# A minibinder against the helices and loops of RuvC

A tyrosine on a surface loop, next to a glycine, was the most distinctive residue of this site on RuvC, the crossover junction endodeoxyribonuclease of Thermosipho melanesiensis. Beyond it lay a helix bearing lysines and methionines, and then another loop. A 91-residue minibinder was varied against this surface, with each round compared to the parent, the best design up to that point. All structures and statements about binding came from computation, and none from measurement.

Target sequence: MKIIGIDPGYGILGYGVLEKSGNKISHITHGVITTDKELSMYKRLQVIYEEFLRLLKEYSPDACAIESLFFYKNVKTAIRVGEARGVILLATSQMDLPLYEFTPYQVKNNITGYGHSDKKQVQKMVKMLLNLDKIPRPDDAADALAVAWCLAVETRF

Starting binder sequence: SNLSNEELRDLLYQRQADLYDYRFARGRDNYGVIKVLQLLNKATHSDDAAERQRALAQARRRFEQVPGLTEEDRARLQGIIEIAAAIVEQQ

Structure prediction before any mutation:
């Protein structure tokens, strides 16, 4: 079973791909989709969509995990993250890909053992849980791997 | 020691990372060790005093059950547990 995790963002969107076989969870790849801030809003969303579709076709995951939108005081940030999430939702629907959501608390708790851990501790634990030599970079990719991990530990198969 | 709880947590994280890197370089499977570390993280960061004590006790019991620890690995993990215990006692 192959899982793609998404850390949604407008300028930088993190992704991570894991494979679960029995009780073993293995790292496949990680990275980011970046968009040029000089592009118009609709062009940046087009880049996110096209790059995400390329990832889905390349890795053929069986499910997608995404972090839930958390409420922020900054309305513009929330709207832009929501727009990027909408692009991801559309792409997963078109590919008949099941999508699962996790709160920031759930991600932190599943990775470190407590739900209010800082991002640095989450990233260190991701390295350990995936049996990696180095902490995954950039930070957005490590966060996406953490989201994928949450789905992987909840699936029994 | 004059270390604050925040300084002790930084030390705890560094010793956890050092133990992992030491074992990774030797091709050792860290599954059992990581389970102990997750319990220690809960013990040192929970807002609930009873949960802190339960998580610490669980970490100590799990430590006794981890298979395949060398004498060096056991000493390193035991040192990590004692840092976590100091944090719990200061809270």
């Amino acid at each position: 079973m192959k899982i793609i995790g998404i850390d949604p963002g407008y300028g930088i969107l993190g992704y991570g791909v894991l494979e679960k076989s029995g009780n073993k969870i293995s790292h496949i790849t990680h990275g980011v989709i970046t968009t040029d801030k000089e592009l118009s809003m609709y062009k940046r969303l087009q880049v996110i969509y096209e790059e995400f579709l390329r990832l889905l076709k390349e890795y053929s995951p069986d499910a997608c995990a995404i972090e839930s939108l958390f409420f922020y005081k900054n309305v513009k940030t929330a709207i832009r993250v929501g727009e990027a999430r909408g692009v991801i939702l559309l792409a997963t629907s078109q590919m008949d890909l099941p999508l699962y959501e996790f709160t920031p608390y759930q991600v932190k708790n599943n990775i470190t053992g407590y739900g209010h851990s800082d991002k640095k501790q989450v990233q260190k634990m991701v390295k350990m849980l995936l049996n990696l030599d180095k902490i995954p970079r950039p930070d957005d990719a490590a966060d996406a791997l953490a989201v994928a991990w949450c789905l992987a530990v909840e699936t029994r198969f | 020691s004059n270390l604050s709880n925040e300084e002790l947590r930084d030390l705890l994280y560094q010793r956890q990372a050092d133990l992992y890197d030491y074992r990774f370089a030797r091709g050792r499977d860290n599954y059992g060790v990581i389970k102990v570390l997750q319990l220690l993280n809960k013990a040192t960061h929970s807002d609930d005093a009873a949960e802190r004590q339960r998580a610490l006790a669980q970490a100590r019991r799990r430590f006794e059950q981890v298979p395949g620890l060398t004498e060096e690995d056991r000493a390193r993990l035991q040192g990590i547990i004692e840092i976590a215990a100091a944090i719990v006692e200061q809270q």

## The tyrosine loop and its neighboring helix

Round 1 mutated binder lysine 42 to alanine, shortening a side chain on the second helix that had rested against target Gly113. The complex was predicted to form less readily, and the parent was kept. The variant could not be placed reliably, so lost cover over the glycine was only a possible explanation.

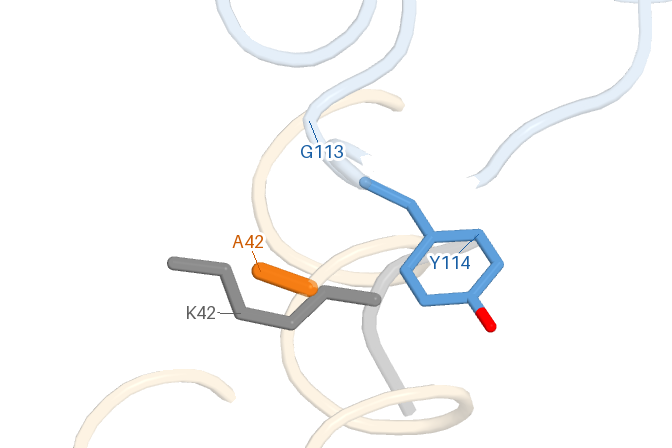
Lysine 42 to alanine near target Gly113 and Tyr114, with the old side chain gray, the new one orange and target residues blue. In every panel, a dashed line is a polar contact in that particular model; some don't hold up in repeat predictions, and the text doesn't count them.

Round 2 combined lysine 42 to phenylalanine with histidine 45 to valine. The lysine had touched target Gly113, while the histidine had lain against target Tyr114 and hydrogen-bonded to it. In the model, the variant bound far less favorably than the parent. Its position was uncertain, and although valine could not supply the histidine's bond, neither mutation could be blamed alone.

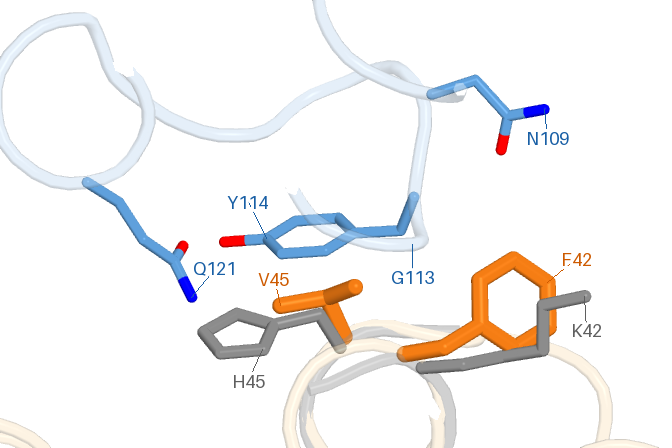
Lysine 42 to phenylalanine and histidine 45 to valine, overlaid on the parent's pose near target Gly113 and Tyr114.

Round 3 changed tyrosine 13 to glutamate on the binder's first helix, where the tyrosine had touched and hydrogen-bonded to target Gln121. The variant was a stronger predicted hit and became the parent. Glu13 lay against target Lys124 and formed a salt bridge with it, suggesting that a negative charge suited this lysine-bearing helix better than a neutral ring.

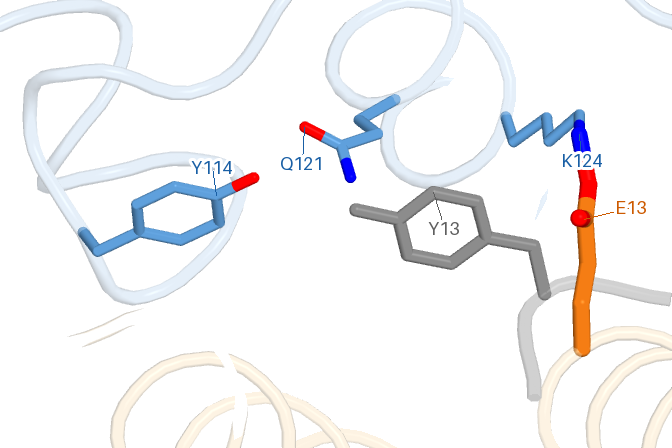
Tyrosine 13 to glutamate, with target Tyr114, Gln121 and Lys124.

Round 4 mutated tyrosine 20 to arginine. This first-helix tyrosine had rested on target Lys127 and Met128 and hydrogen-bonded to the backbone of Lys127 and Leu132. The swap was expected to leave a far weaker binder. No dependable arrangement emerged, but arginine would have removed the ring and brought positive charge toward the target lysine.

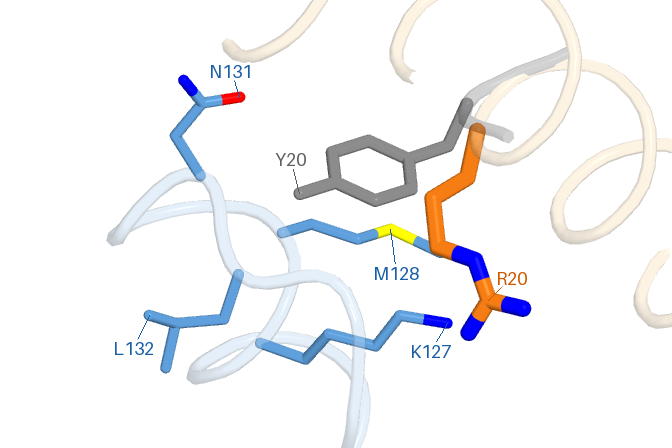
Tyrosine 20 to arginine, overlaid on the parent's pose beside target Lys127, Met128 and Leu132.

Round 5 changed asparagine 41 to threonine on the second helix, replacing an amide that had hydrogen-bonded to the backbone of target Thr112. The complex was predicted to assemble less readily. Its contacts were unresolved, though the shorter threonine may have been unable to reach that backbone.

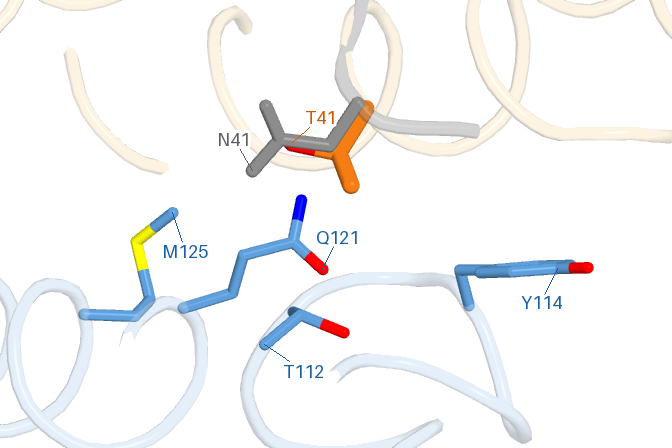
Asparagine 41 to threonine near target Thr112 and Tyr114.

Round 6 paired asparagine 30 to proline with histidine 45 to arginine. The asparagine had only grazed target Asn131, whereas the histidine had leaned on target Tyr114 and hydrogen-bonded to it and to Gln121. Modelled binding was far less favorable than the parent's, with no trustworthy placement. Proline might have disturbed the second helix, or arginine might have fitted poorly against the tyrosine.

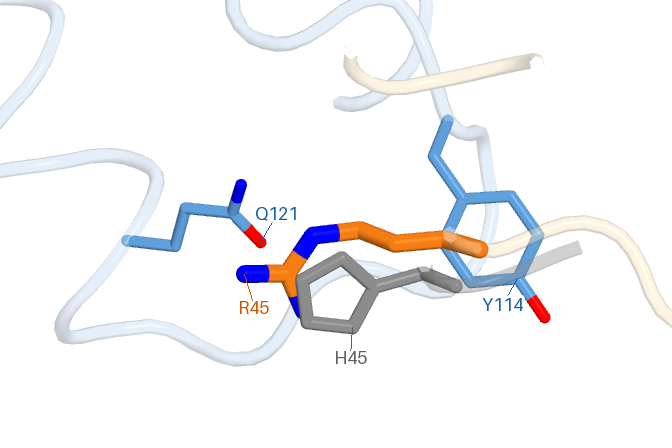
Histidine 45 to arginine beside target Tyr114 and Gln121.

## The methionine patch and the loops on either side

Round 7 mutated isoleucine 34 to valine, where the binder's second helix met target Met128 and Leu129. The result was a far stronger predicted hit and became the parent, with Glu13 retained. Valine, smaller by one carbon, touched the same hydrophobic residues, so the contacts did not explain the gain.

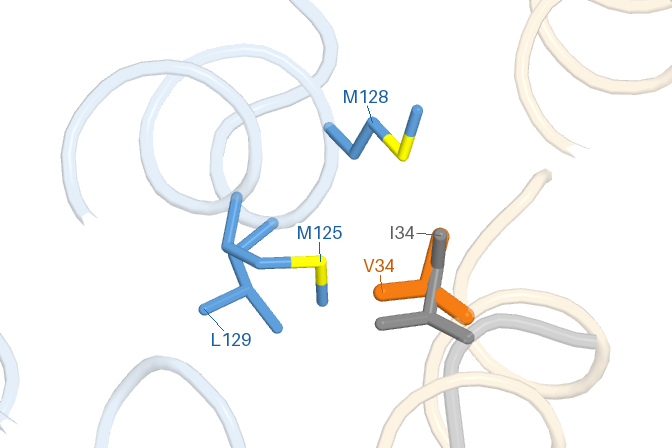
Isoleucine 34 to valine among target Met125, Met128 and Leu129.

Round 8 joined glutamine 38 to tyrosine with asparagine 41 to threonine. The glutamine had hydrogen-bonded to the backbone of target Asn110 and Ile111 and touched Met125; the asparagine had bonded to the backbone of target Thr112 and touched Tyr114. Together the swaps were expected to weaken binding greatly. The geometry was unsettled, but losing amides matched to the target's main chain was a plausible cause. Only the threonine had been tried separately.

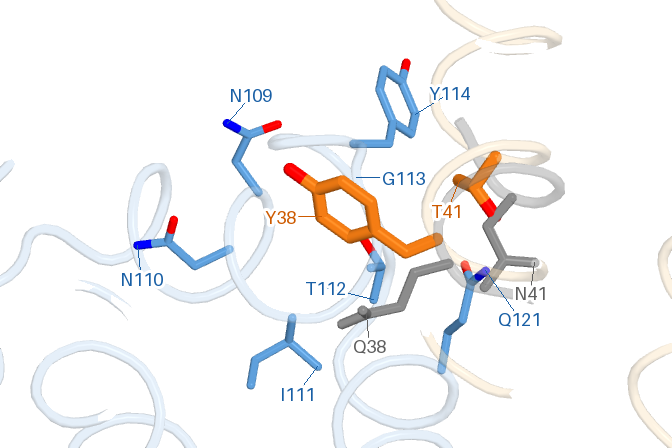
Glutamine 38 to tyrosine and asparagine 41 to threonine along target Asn110, Ile111, Thr112 and Tyr114.

Round 9 changed tyrosine 20 to leucine and phenylalanine 24 to asparagine. Besides its backbone bonds, the tyrosine had contacted target Lys127, Met128 and Asn131, and the phenylalanine had covered the target loop of Asn131, Leu132 and Asp133. The complex was predicted to form far less readily. It had no reliable structure, and removing both rings probably took away much of the first helix's contact surface.

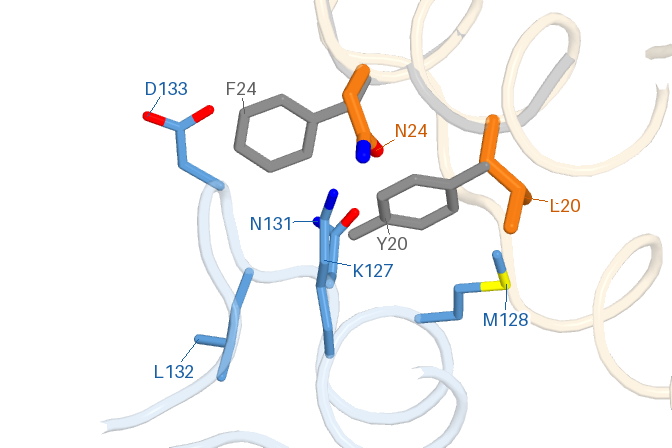
Tyrosine 20 to leucine and phenylalanine 24 to asparagine, overlaid on the parent's pose near target Lys127, Met128 and Asn131 through Asp133.

Round 10 mutated histidine 45 to leucine, replacing the ring that touched and hydrogen-bonded to target Tyr114. In the computed complex, the variant bound less favorably. Leucine kept the contact but lost the bond, and a new hydrogen bond from binder Asp47 to that tyrosine apparently did not compensate.

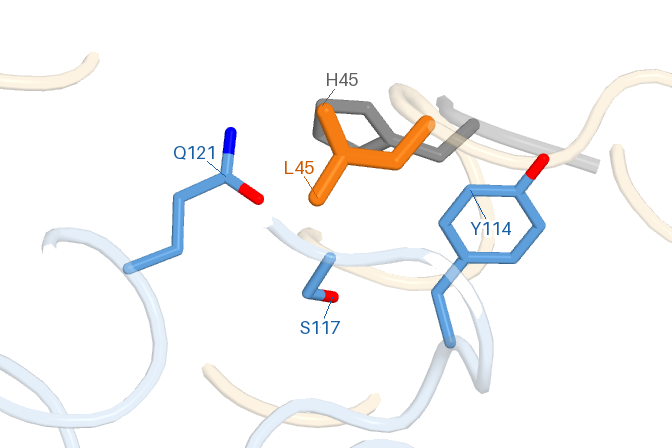
Histidine 45 to leucine, with target Tyr114, Ser117 and Gln121.

Round 11 combined tyrosine 20 to histidine with phenylalanine 24 to valine, again altering the rings that lay along the target from Lys127 to Asp133. This was a far weaker predicted hit. His20 still touched target Lys127 and Met128 but made no backbone bonds, Val24 merely brushed target Asn131, and binder Tyr31 gained contact with target Trp149. The smaller side chains seemed to lack the reach to hold the loop.

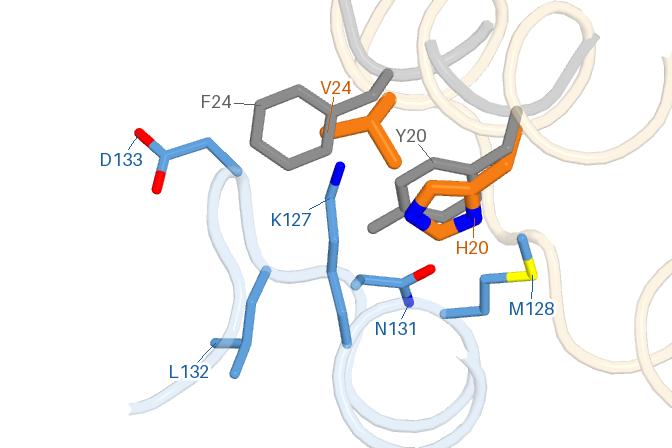
Tyrosine 20 to histidine and phenylalanine 24 to valine near target Lys127, Met128 and Asn131.

Round 12 changed phenylalanine 24 to histidine and leucine 37 to phenylalanine. The old ring had covered target Asn131 through Asp133, and the leucine, on the second helix, had scarcely reached target Met128. The swaps gave a stronger predicted binder, which became the parent. His24 preserved the loop contacts and added hydrogen bonds to target Asn131 and Asp133, while Phe37 settled against target Met128. Either the polar ring on a polar loop or the aromatic ring on methionine could have supplied the gain.

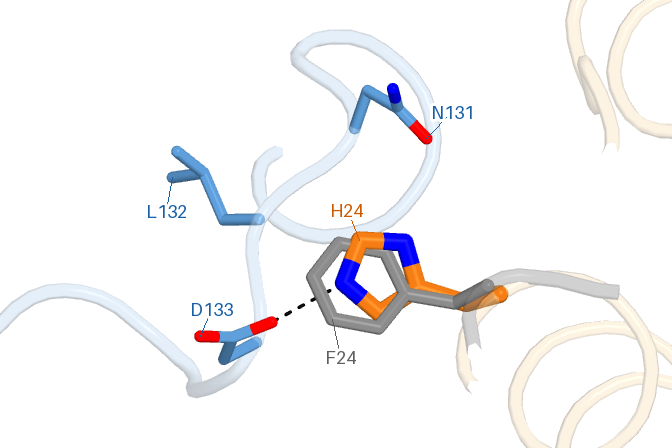
Phenylalanine 24 to histidine against target Asn131, Leu132 and Asp133.

## Across the site from loop to loop

Round 13 paired tyrosine 20 to leucine with histidine 45 to arginine. The tyrosine had bonded to the backbone of target Lys127 and Leu132, and the histidine to target Tyr114. Complex formation was predicted to be far less likely, and no clear binding mode emerged. The mutations may have loosened both sides of the interface at once.

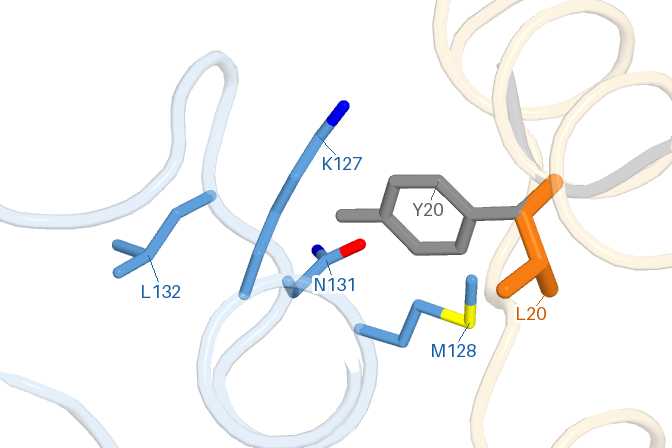
Tyrosine 20 to leucine, overlaid on the parent's pose with target Lys127, Met128 and Leu132.

Round 14 mutated asparagine 5 to valine and valine 34 to isoleucine. The asparagine had made no lasting target contact, and the valine had sat on target Met128 and Leu129. In the model, the variant bound about as favorably as the parent, which was kept. Val5 found no steady partner, Ile34 kept the same neighbors, and binder Lys42 gained contact with target Gly113. Valine's earlier advantage at position 34 may have depended on its surroundings, which now included Phe37, or the mutation at position 5 may have offset a loss.

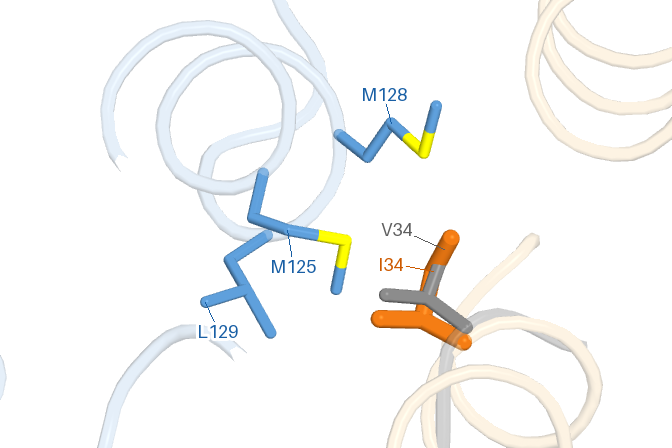
Valine 34 to isoleucine beside target Met125, Met128 and Leu129.

Round 15 changed histidine 24 to tyrosine and asparagine 41 to phenylalanine. The histidine had hydrogen-bonded to target Asn131 and Asp133, and the asparagine to the backbone of target Thr112. The variant was a much weaker predicted hit. Tyr24 still covered its loop, and Phe41 spread over target Thr112, Tyr114, Ser117 and Gln121, but neither made hydrogen bonds. Binder His45 also lost its bond to target Tyr114. Added bulk appeared to be a poor exchange for polar pairing.

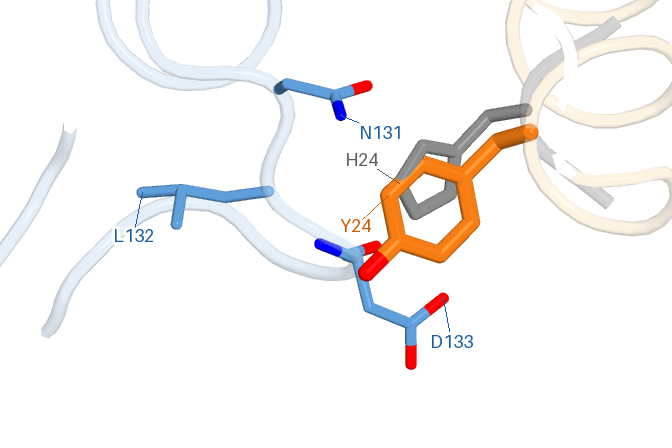
Histidine 24 to tyrosine at target Asn131, Leu132 and Asp133.

Round 16 combined histidine 24 to glutamine with histidine 45 to tyrosine, replacing rings bonded to the target's Asp133 loop and Tyr114, respectively. The exchange was expected to leave a far weaker binder. Gln24 bonded to target Asp133 and the Asn131 backbone but rested only on Asn131. Tyr45 touched target Tyr114 while bonding instead to Gln121, and binder Asn41 lost contact with Tyr114. Hydrogen bonding alone seemed insufficient without the fit that the histidines provided.

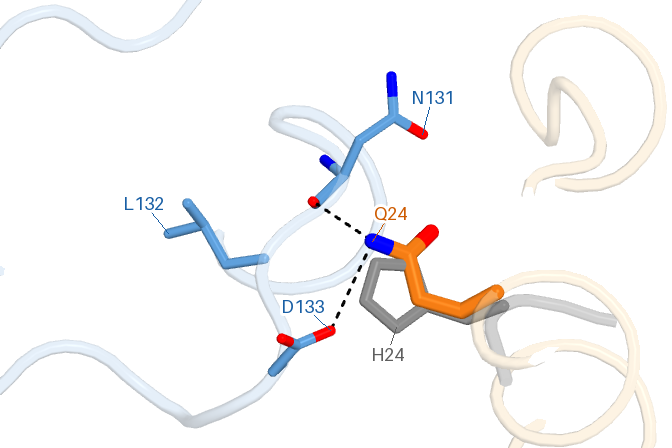
Histidine 24 to glutamine near target Asn131, Leu132 and Asp133.

Round 17 mutated tyrosine 20 to glutamate and histidine 24 to arginine. The tyrosine had held the backbone of target Lys127 and Leu132, and the histidine had bonded to target Asn131 and Asp133. The complex was predicted to form far less readily. Salt bridges joined Glu20 to target Lys127 and Arg24 to target Asp133, and the arginine also bonded to the Leu132 backbone. These and new contacts elsewhere were probably outweighed by the loss of the tyrosine, by the arginine's closeness to the like charge of Lys127, or by both.

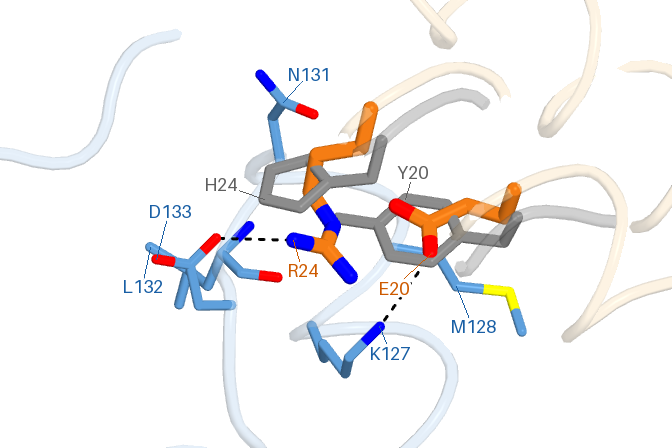
Tyrosine 20 to glutamate and histidine 24 to arginine, with target Lys127, Met128, Leu132 and Asp133.

## The whole interface

The best design was the parent established in round 12, whose predicted binding was far better than that of the start. It carried tyrosine 13 to glutamate, phenylalanine 24 to histidine, isoleucine 34 to valine and leucine 37 to phenylalanine, and its interface was modelled with confidence.

Final binder sequence: SNLSNEELRDLLEQRQADLYDYRHARGRDNYGVVKVFQLLNKATHSDDAAERQRALAQARRRFEQVPGLTEEDRARLQGIIEIAAAIVEQQ

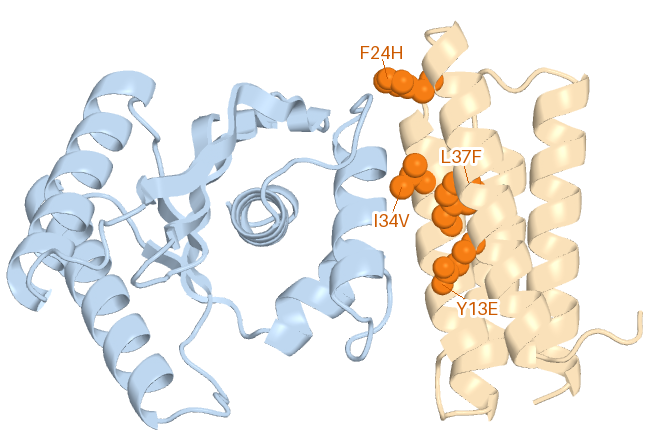
The final complex, with the target pale blue, the binder pale orange and side chains that differ from the start as orange spheres.

On the binder's first helix, the predictions favored acidic residues facing the target's lysines: Glu13 paired with Lys124, and Asp21, which was never varied, with Lys127. They favored tyrosine at position 20, with a ring to lie on the target helix and a hydroxyl to reach its backbone. At position 24, the best design used histidine to cover the target's Asn131 to Asp133 loop and hydrogen-bond to it.

On the second helix, the predictions favored hydrophobic Val34 and Phe37 over target Met128, although valine's advantage was not consistent and Phe37 was only introduced together with His24. The favored design used the amides of Gln38 and Asn41 against the target backbone from Asn110 to Thr112, and His45 against target Tyr114. Lysine also fared better than alanine at position 42.

The changes to avoid, by these predictions, were those that gave up close fit combined with hydrogen bonding. Every variant that replaced binder Tyr20, Asn41 or His45 fared worse, often with a second mutation present, and neither larger rings nor new salt bridges made up the difference.